Minibinder design against a TetR/AcrR family regulator

The starting design is a 68-residue minibinder that lays its second and third helices across a mostly helical surface of its target, a TetR/AcrR family transcriptional regulator from Gammaproteobacteria.

Target sequence: MTIKKKGRPKASEAGLFEEKILACATDLFMSQGYGRTSISQILSVSDCGKSAFYLRFGDKESLFSAVVQRSIRTLFTELGEAPKYGNLNDCLQQVGEKLAVGMLADRCIAFIRITAAETLNFPLLAQKAYQSSLTGSVDYVESAIKTFFEGRDDDHLREIAVRFCELVIQPLCFQAAFGCLPENSKEHICDHVSDVIVLLNAKGLINSL

Starting binder: MEETVKKLKEMLEKSEDKALRKFLKWAIEFGEKAMKSEGENKEVALAFLGEIAEVLEMWYEFEQELKS

Folding the sequences together gives this model.
């Protein structure tokens, strides 16, 4: 364990160890995959101690889950505040496009492909990555459309956000994972989001507002 | 879970979308391999297949609604 032992530790200093490990692990997982990356290799590259690693992360699978969570947080930090203008349909179009473009950036696609490649060998890992991504996307959409539901049932708001993300994000992410995205992906994303909104209106989910 | 794989095969027979067909083929192969595996990984893999199948079914229904 590389120990920092000068004066009274600050909260940001306690987090720097964790971030150092996560950054190194992210780079290694992205460059050589989950299966080919060892804890010893991560510790060597990060110059961090074994006991501190096991205390904070436990094992390689838990570390990968933490890497996924960090990647999701980074994505939403980079996306920033969701657009909030026009009517509900306008807002859904814009937030869906912004979210999809962000999730389909080269870095995110590479990570999705690595996770998908490990699915048969590490199904719990894949399941957790999938659920975390969906939850983050739902929270982002929900935040964007919340004002249209003030004074209404919060369960209905979340139902809309969940259905929207399931139909927008999951198909696009799976298309990317299997190398099936069209070369004109920006136009494809726009059309796909528009079609989802048409479907949700036709099913009565969003026009009941 | 045999019912889940059967449903995926039925969707594959009717789907015309190139990307959806590729994912359906992957999911069927994943499910068949998961059914042959043993232990805790089998239970988790089959649960995950259930989640994937729900998304694929919604995508399939989405494709069918837009054609009509």
């Amino acid at each position: 364990m590389t120990i920092k032992k000068k004066g009274r530790p600050k909260a940001s200093e306690a987090g720097l160890f964790e971030e150092k490990i996560l950054a190194c692990a992210t780079d290694l997982f992205m460059s050589q995959g989950y299966g080919r990356t060892s804890i010893s290799q991560i510790l060597s590259v990060s110059d961090c101690g074994k006991s501190a690693f096991y205390l904070r992360f436990g094992d390689k699978e838990s570390l990968f889950s933490a890497v996924v969570q960090r990647s999701i947080r980074t994505l939403f930090t980079e996306l920033g505040e969701a657009p909030k203008y026009g009517n509900l349909n306008d807002c859904l179009q814009q937030v869906g496009e912004k979210l999809a473009v962000g999730m389909l950036a080269d870095r995110c696609i590479a990570f999705i492909r690595i996770t998908a490649a490990e699915t048969l060998n590490f199904p719990l890992l894949a399941q957790k990555a999938y659920q975390s991504s969906l939850t983050g996307s739902v929270d982002y959409v929900e935040s964007a459309i919340k004002t249209f539901f003030e004074g209404r049932d919060d369960d209905h708001l979340r139902e809309i956000a969940v259905r929207f993300c399931e139909l927008v994000i999951q198909p696009l992410c799976f298309q990317a994972a299997f190398g099936c995205l069209p070369e004109n992906s920006k136009e494809h994303i726009c059309d796909h989001v528009s079609d989802v909104i048409v479907l949700l209106n036709a099913k009565g989910l969003i026009n009941s507002l | 879970m045999e019912e889940t794989v059967k449903k995926l095969k039925e969707m594959l027979e009717k789907s015309e979308d190139k990307a959806l067909r590729k994912f359906l083929k992957w999911a069927i192969e994943f499910g068949e391999k998961a059914m042959k595996s043993e232990g805790e990984n089998k239970e988790v893999a089959l649960a995950f297949l259930g989640e994937i199948a729900e998304v694929l079914e919604m995508w399939y229904e989405f494709e069918q609604e837009l054609k009509s």

Binder helix 2 covers target residues T119, L120, F174, F178 and C180. Helix 3 runs from the target's P123, past Y130 and Q170, to a nonpolar patch at V196 and L199 bordered by D195 and K203. Throughout, residues numbered above 100 are the target's and the rest are the binder's.

All complexes here are modelled, and the binding outcomes are predictions drawn from them, not measurements. Each variant is made from the best design so far, called the template, and compared with it.

1. W59->P/F62->M replaces two aromatics on helix 3: W59 lies against the target's P171, F174 and Q175, and F62 against H192, D195, V196 and L199. The modelled interaction gets weaker. No reliable pose emerges, but proline removes a broad ring and a helical backbone hydrogen bond, making it the likelier culprit.

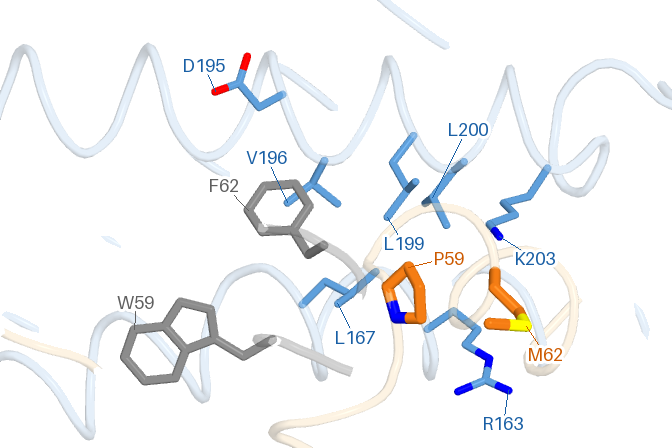
F62->M/W59->P overlaid on the template's pose near target L167, V196 and L199, with old side chains gray, new ones orange and target residues blue. Dashes in these pictures mark polar contacts in a single prediction; a bond that most other predictions lack is treated as absent in the text.

2. A47->F/L66->G changes an alanine that grazes the target's Q127 and a leucine resting on D195. The result is a weaker modelled interaction, with the binder's placement uncertain. Glycine may fray the end of helix 3, or the phenyl ring may lack room.

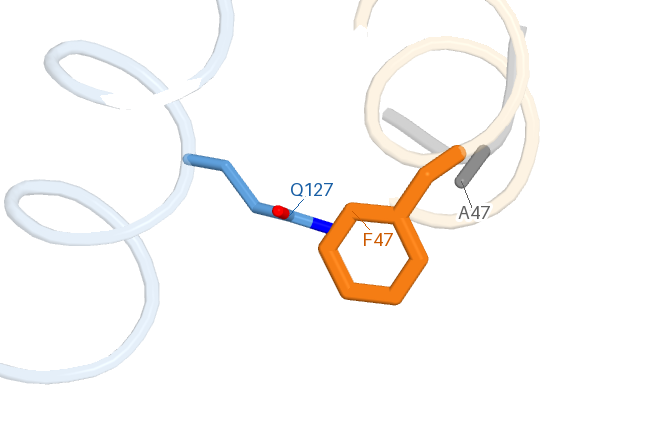
A47->F beside target Q127, overlaid on the template's pose.

3. F62->R/E65->R alters two residues that touch the target's L199, with E65 also forming a salt bridge to K203. The modelled interaction weakens, and the new contacts cannot be established. Plausibly, one arginine brings charge onto a nonpolar patch while the other repels K203.

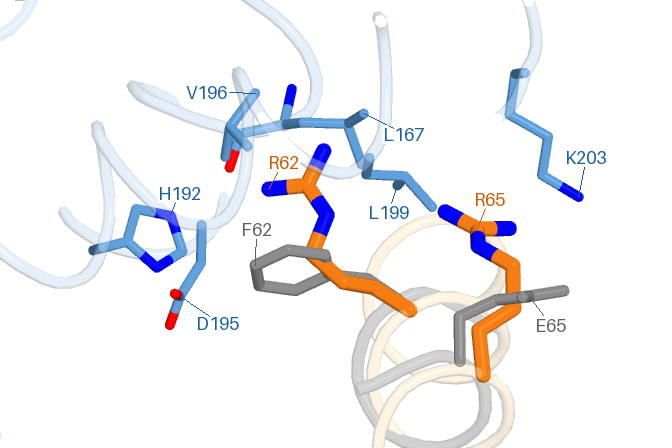
F62->R/E65->R on the template's pose, with target D195, V196, L199 and K203.

4. K22->L/E65->D removes a lysine that hydrogen-bonds to the backbone of target F178 and touches C180, and shortens the glutamate paired with K203. This weakens the modelled interaction and leaves no dependable pose. Leucine's side chain cannot donate that hydrogen bond, and aspartate may fall short of K203.

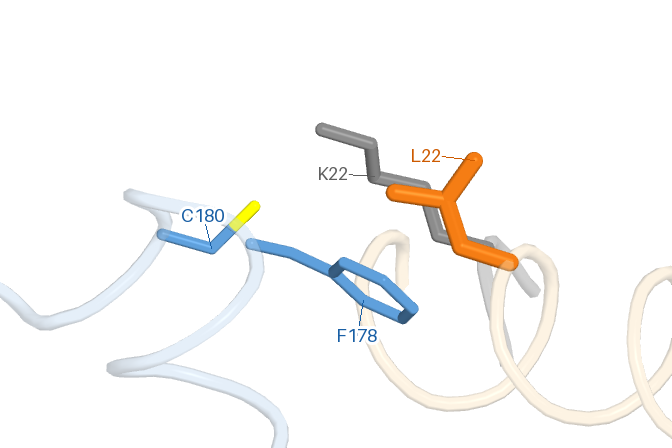
K22->L with target F178 and C180.

5. A45->W/L66->H puts rings in place of side chains touching the target's P123 and D195, respectively. The modelled interaction comes out weaker. The binding geometry is unresolved, though tryptophan may be too large for a spot where alanine already reaches the target.

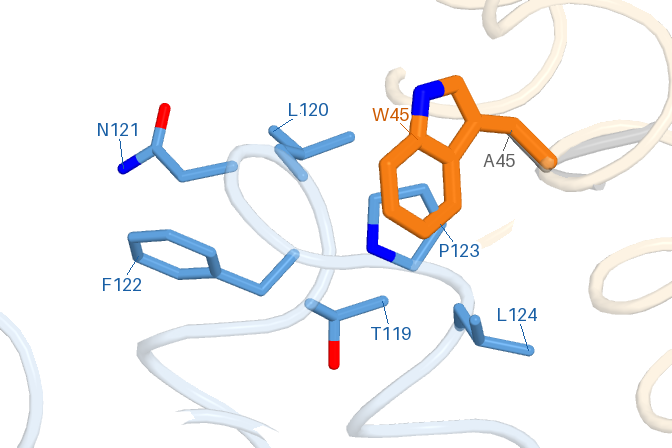
A45->W on the template's pose, beside target residues T119 through L124.

6. I52->K/W59->Y changes an isoleucine in marginal contact with the target's Y130 and the tryptophan over P171, F174 and Q175. The pair gives a weaker modelled interaction, without a trustworthy pose. Tyrosine offers less surface than tryptophan, and lysine may put a charge in poorly hydrated surroundings.

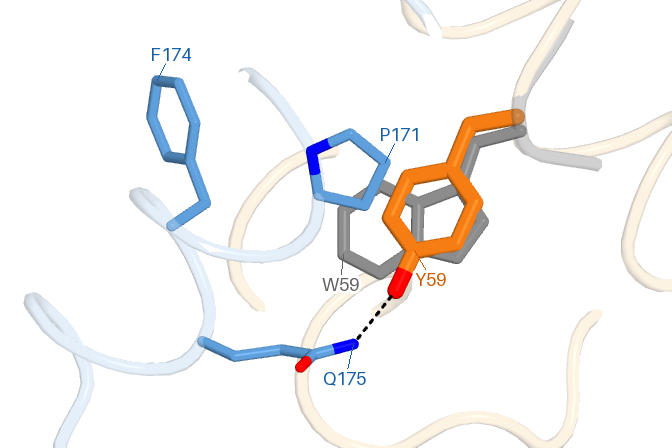
W59->Y with target P171, F174 and Q175.

7. F30->W/L66->D enlarges the ring lying on the target's T119 and L120 and makes the residue against D195 acidic. The modelled interaction loses strength. With no settled pose, repulsion between the two aspartates and crowding by tryptophan both remain possible.

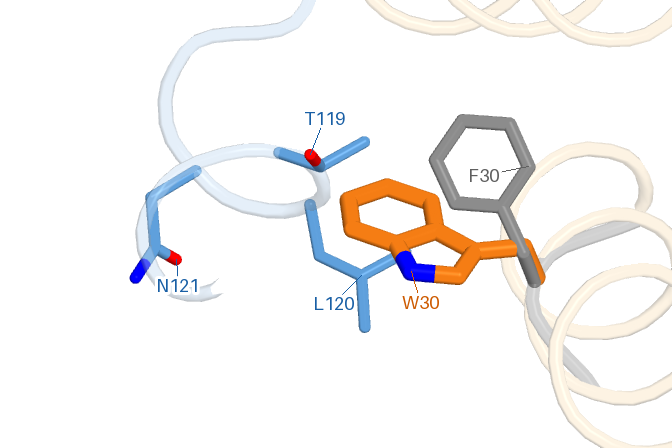
F30->W overlaid on the template's pose near target T119, L120 and N121.

8. F23->A/L66->M removes a ring that contacts the target's F174 and F178 and replaces the leucine on D195. The modelled interaction gets stronger, and this variant becomes the template. A23 still touches F174, M66 keeps the D195 contact, and the binder's L56 now reaches F174, as does W26. Removing the ring may let these neighbours settle around F174, though flexible, helix-friendly methionine could also contribute.

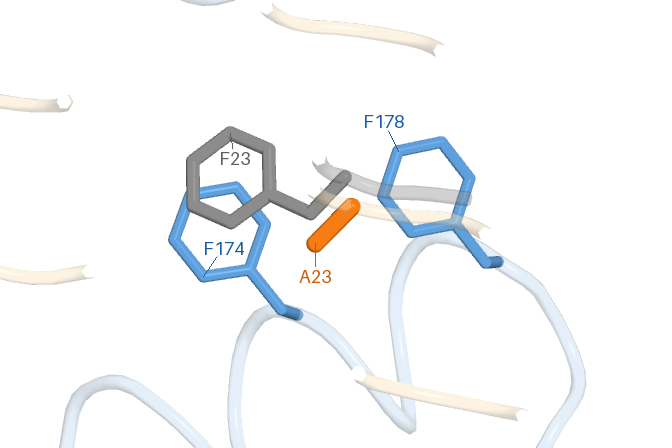
F23->A with target F174 and F178.

9. F48->M/W59->I replaces the ring set among the target's T119, A126, Q127 and Y130, along with the one on P171 and F174. Against the new template, the modelled interaction is much weaker. The binder cannot be placed reliably, perhaps because neither aliphatic side chain reproduces the broad, flat face it replaces.

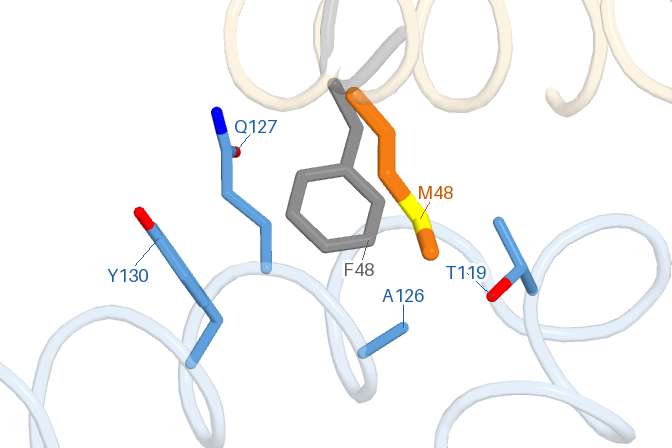
F48->M on the template's pose, among target T119, A126, Q127 and Y130.

10. A19->F/V55->H enlarges two compact residues, the first against the target's Q175 and C180 and the second against Q170. The modelled interaction weakens sharply. No clear arrangement is predicted, but either ring could hold its helix away from the target.

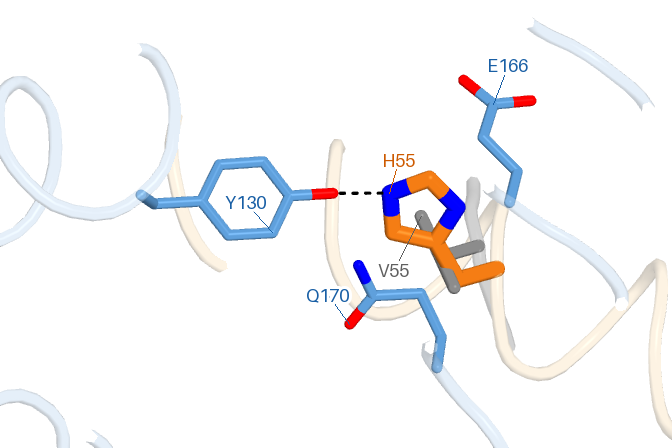
V55->H with target Y130, E166 and Q170.

11. V44->A/F62->K trims the valine on the target's P123 and L124 and replaces the phenylalanine, which in this template touches L167 as well as H192, D195, V196 and L199. A much weaker modelled interaction follows, with the pose in doubt. Burying lysine's charge among nonpolar residues is a likely cost, consistent with arginine in variant 3.

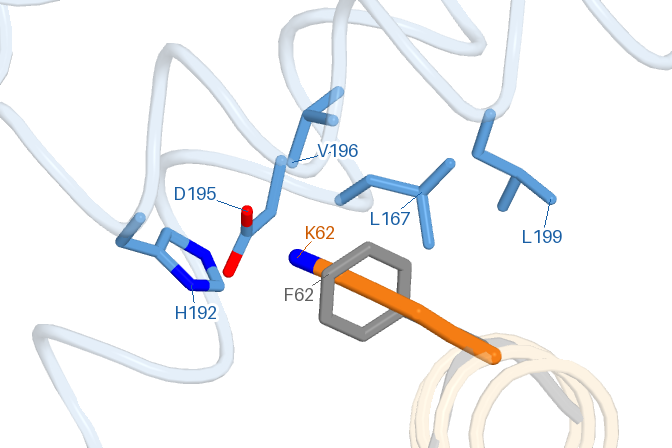
F62->K overlaid on the template's pose near target L167, D195, V196 and L199.

12. K22->V/E65->Q neutralizes the lysine lying along the target's F178 and C180 and the glutamate that touches L199 and pairs with K203. The modelled interaction becomes far weaker, and its contacts are undetermined. Glutamine cannot form the salt bridge, while valine is short and less suited to a helix; either could matter.

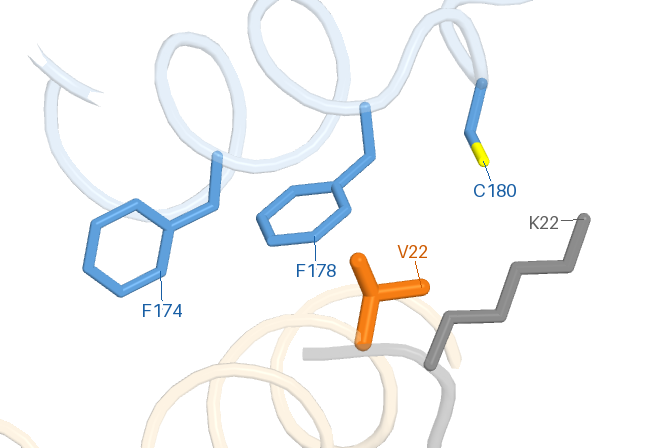
K22->V with target F174, F178 and C180.

13. F48->Y/F62->R adds a hydroxyl to the ring beside the target's A126 and Y130 and replaces the ring on V196 and L199. This greatly weakens the modelled interaction, yielding no credible pose. Positive charge at position 62 is again suspect, and the hydroxyl may lack space or a hydrogen-bond partner.

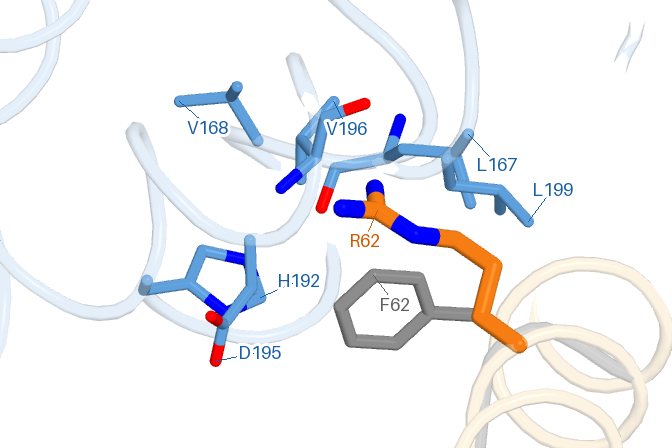
F62->R on the template's pose, with target L167, H192, V196 and L199.

14. E51->A/V55->I removes the glutamate that hydrogen-bonds to the target's Q127 and Q131 and lengthens the valine on Q170. The modelled interaction is far weaker. Although the geometry is uncertain, alanine cannot keep those hydrogen bonds, and extra bulk at position 55 may add to the loss.

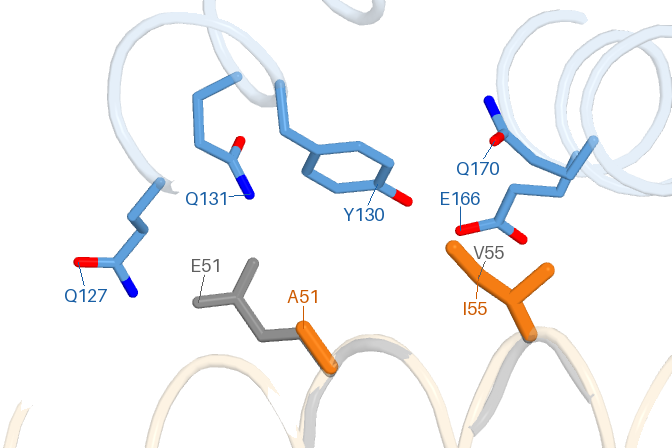
E51->A/V55->I overlaid on the template's pose near target Q127, Q131 and Q170.

15. W26->I/V44->F shrinks the residue now against the target's A116 and F174 and enlarges the one on P123 and L124. The modelled interaction loses a great deal of strength, and no firm placement results. Isoleucine may leave a gap beside F174, while phenylalanine may crowd P123.

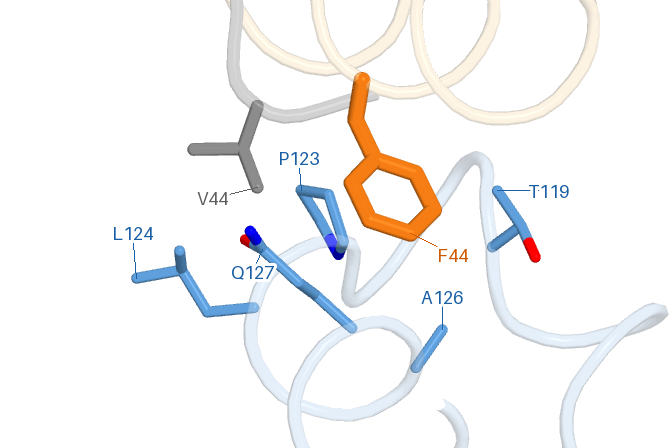
V44->F with target P123, L124 and Q127.

16. V44->A/F62->L reduces both the valine on the target's P123 and L124 and the phenylalanine spanning L167, H192, D195, V196 and L199. The modelled interaction gets much stronger, and both mutations enter the template. A44 keeps valine's partners, L62 touches D195, V196 and L199, and the binder's E61 gains a salt bridge to K203. Variant 11 differs only at position 62, so leucine is clearly favored over lysine there. The gain over the template could come from either mutation, perhaps because smaller nonpolar side chains let helix 3 seat better.

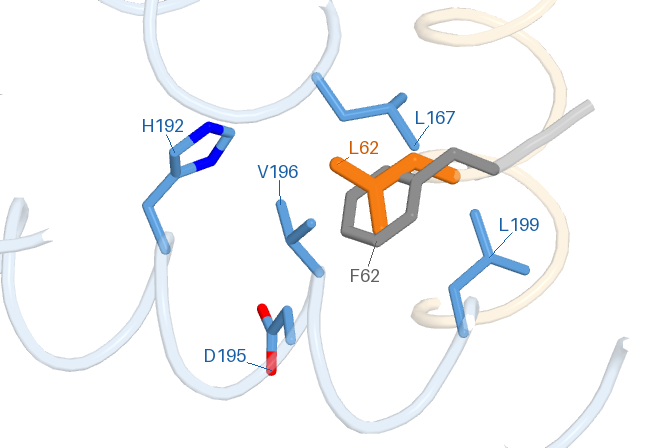
F62->L with target L167, H192, D195, V196 and L199.

17. K22->V/L62->V replaces the lysine on the target's F178 and C180 and the leucine on D195, V196 and L199. The modelled interaction turns much weaker, with no pose reliable enough to inspect. Valine may be too short at either site, and its branching near the backbone can destabilize helices. The template is unchanged.

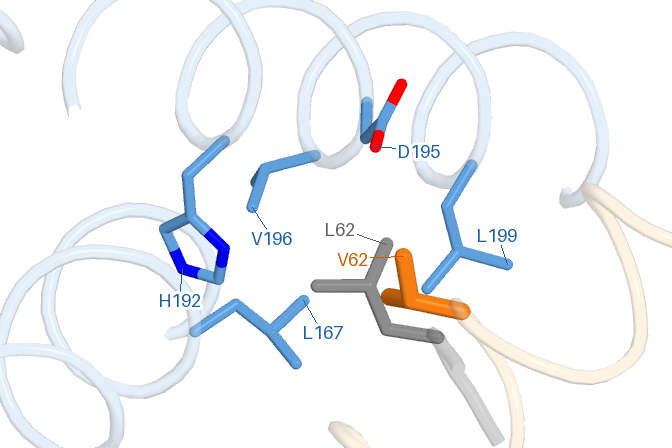
L62->V with target L167, D195, V196 and L199.

The best design is variant 16, which carries F23->A/V44->A/F62->L/L66->M. Its interface is predicted with confidence, and its modelled interaction is much stronger than that of the starting design.

Final binder: MEETVKKLKEMLEKSEDKALRKALKWAIEFGEKAMKSEGENKEAALAFLGEIAEVLEMWYELEQEMKS

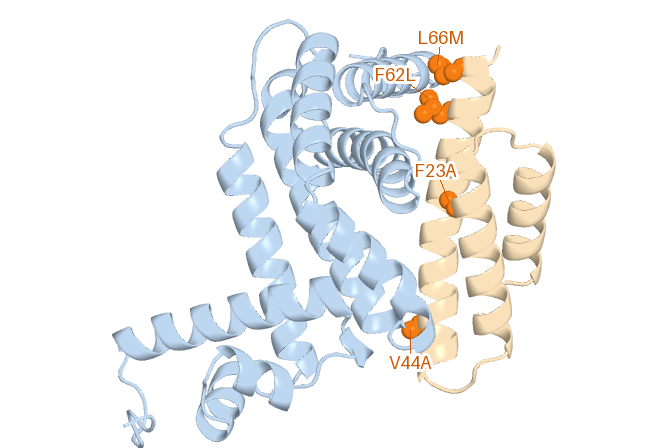
The final complex, with the target pale blue, the binder pale orange and side chains that differ from the start as orange spheres.

Against this target, the predictions favor a mainly nonpolar two-helix face with a few large rings. In the best design, binder F48 sits among target T119, A126, Q127 and Y130, W59 covers P171 and F174, W26 meets A116 and F174, and F30 lies on T119 and L120. Every variant altering one of these rings fares worse, although mutations always come in pairs, so individual roles are inferred. Around them, the favored residues are compact: alanine at binder positions 19, 23, 44 and 45, and valine at 55. Leucine at 62 suits the target's V196 and L199 patch, with methionine at 66 against D195.

The predictions also favor keeping binder E51 for its hydrogen bonds to target Q127 and Q131, and the long K22 side chain along F178 and C180. Acidic residues complement the target's positive charges, with binder E54 pairing with R163 and E61 taking over from E65 at K203. The changes to avoid are positive charge at position 62, added bulk at the compact sites, loss of the glutamate at 65, and proline or glycine substitutions toward the end of helix 3.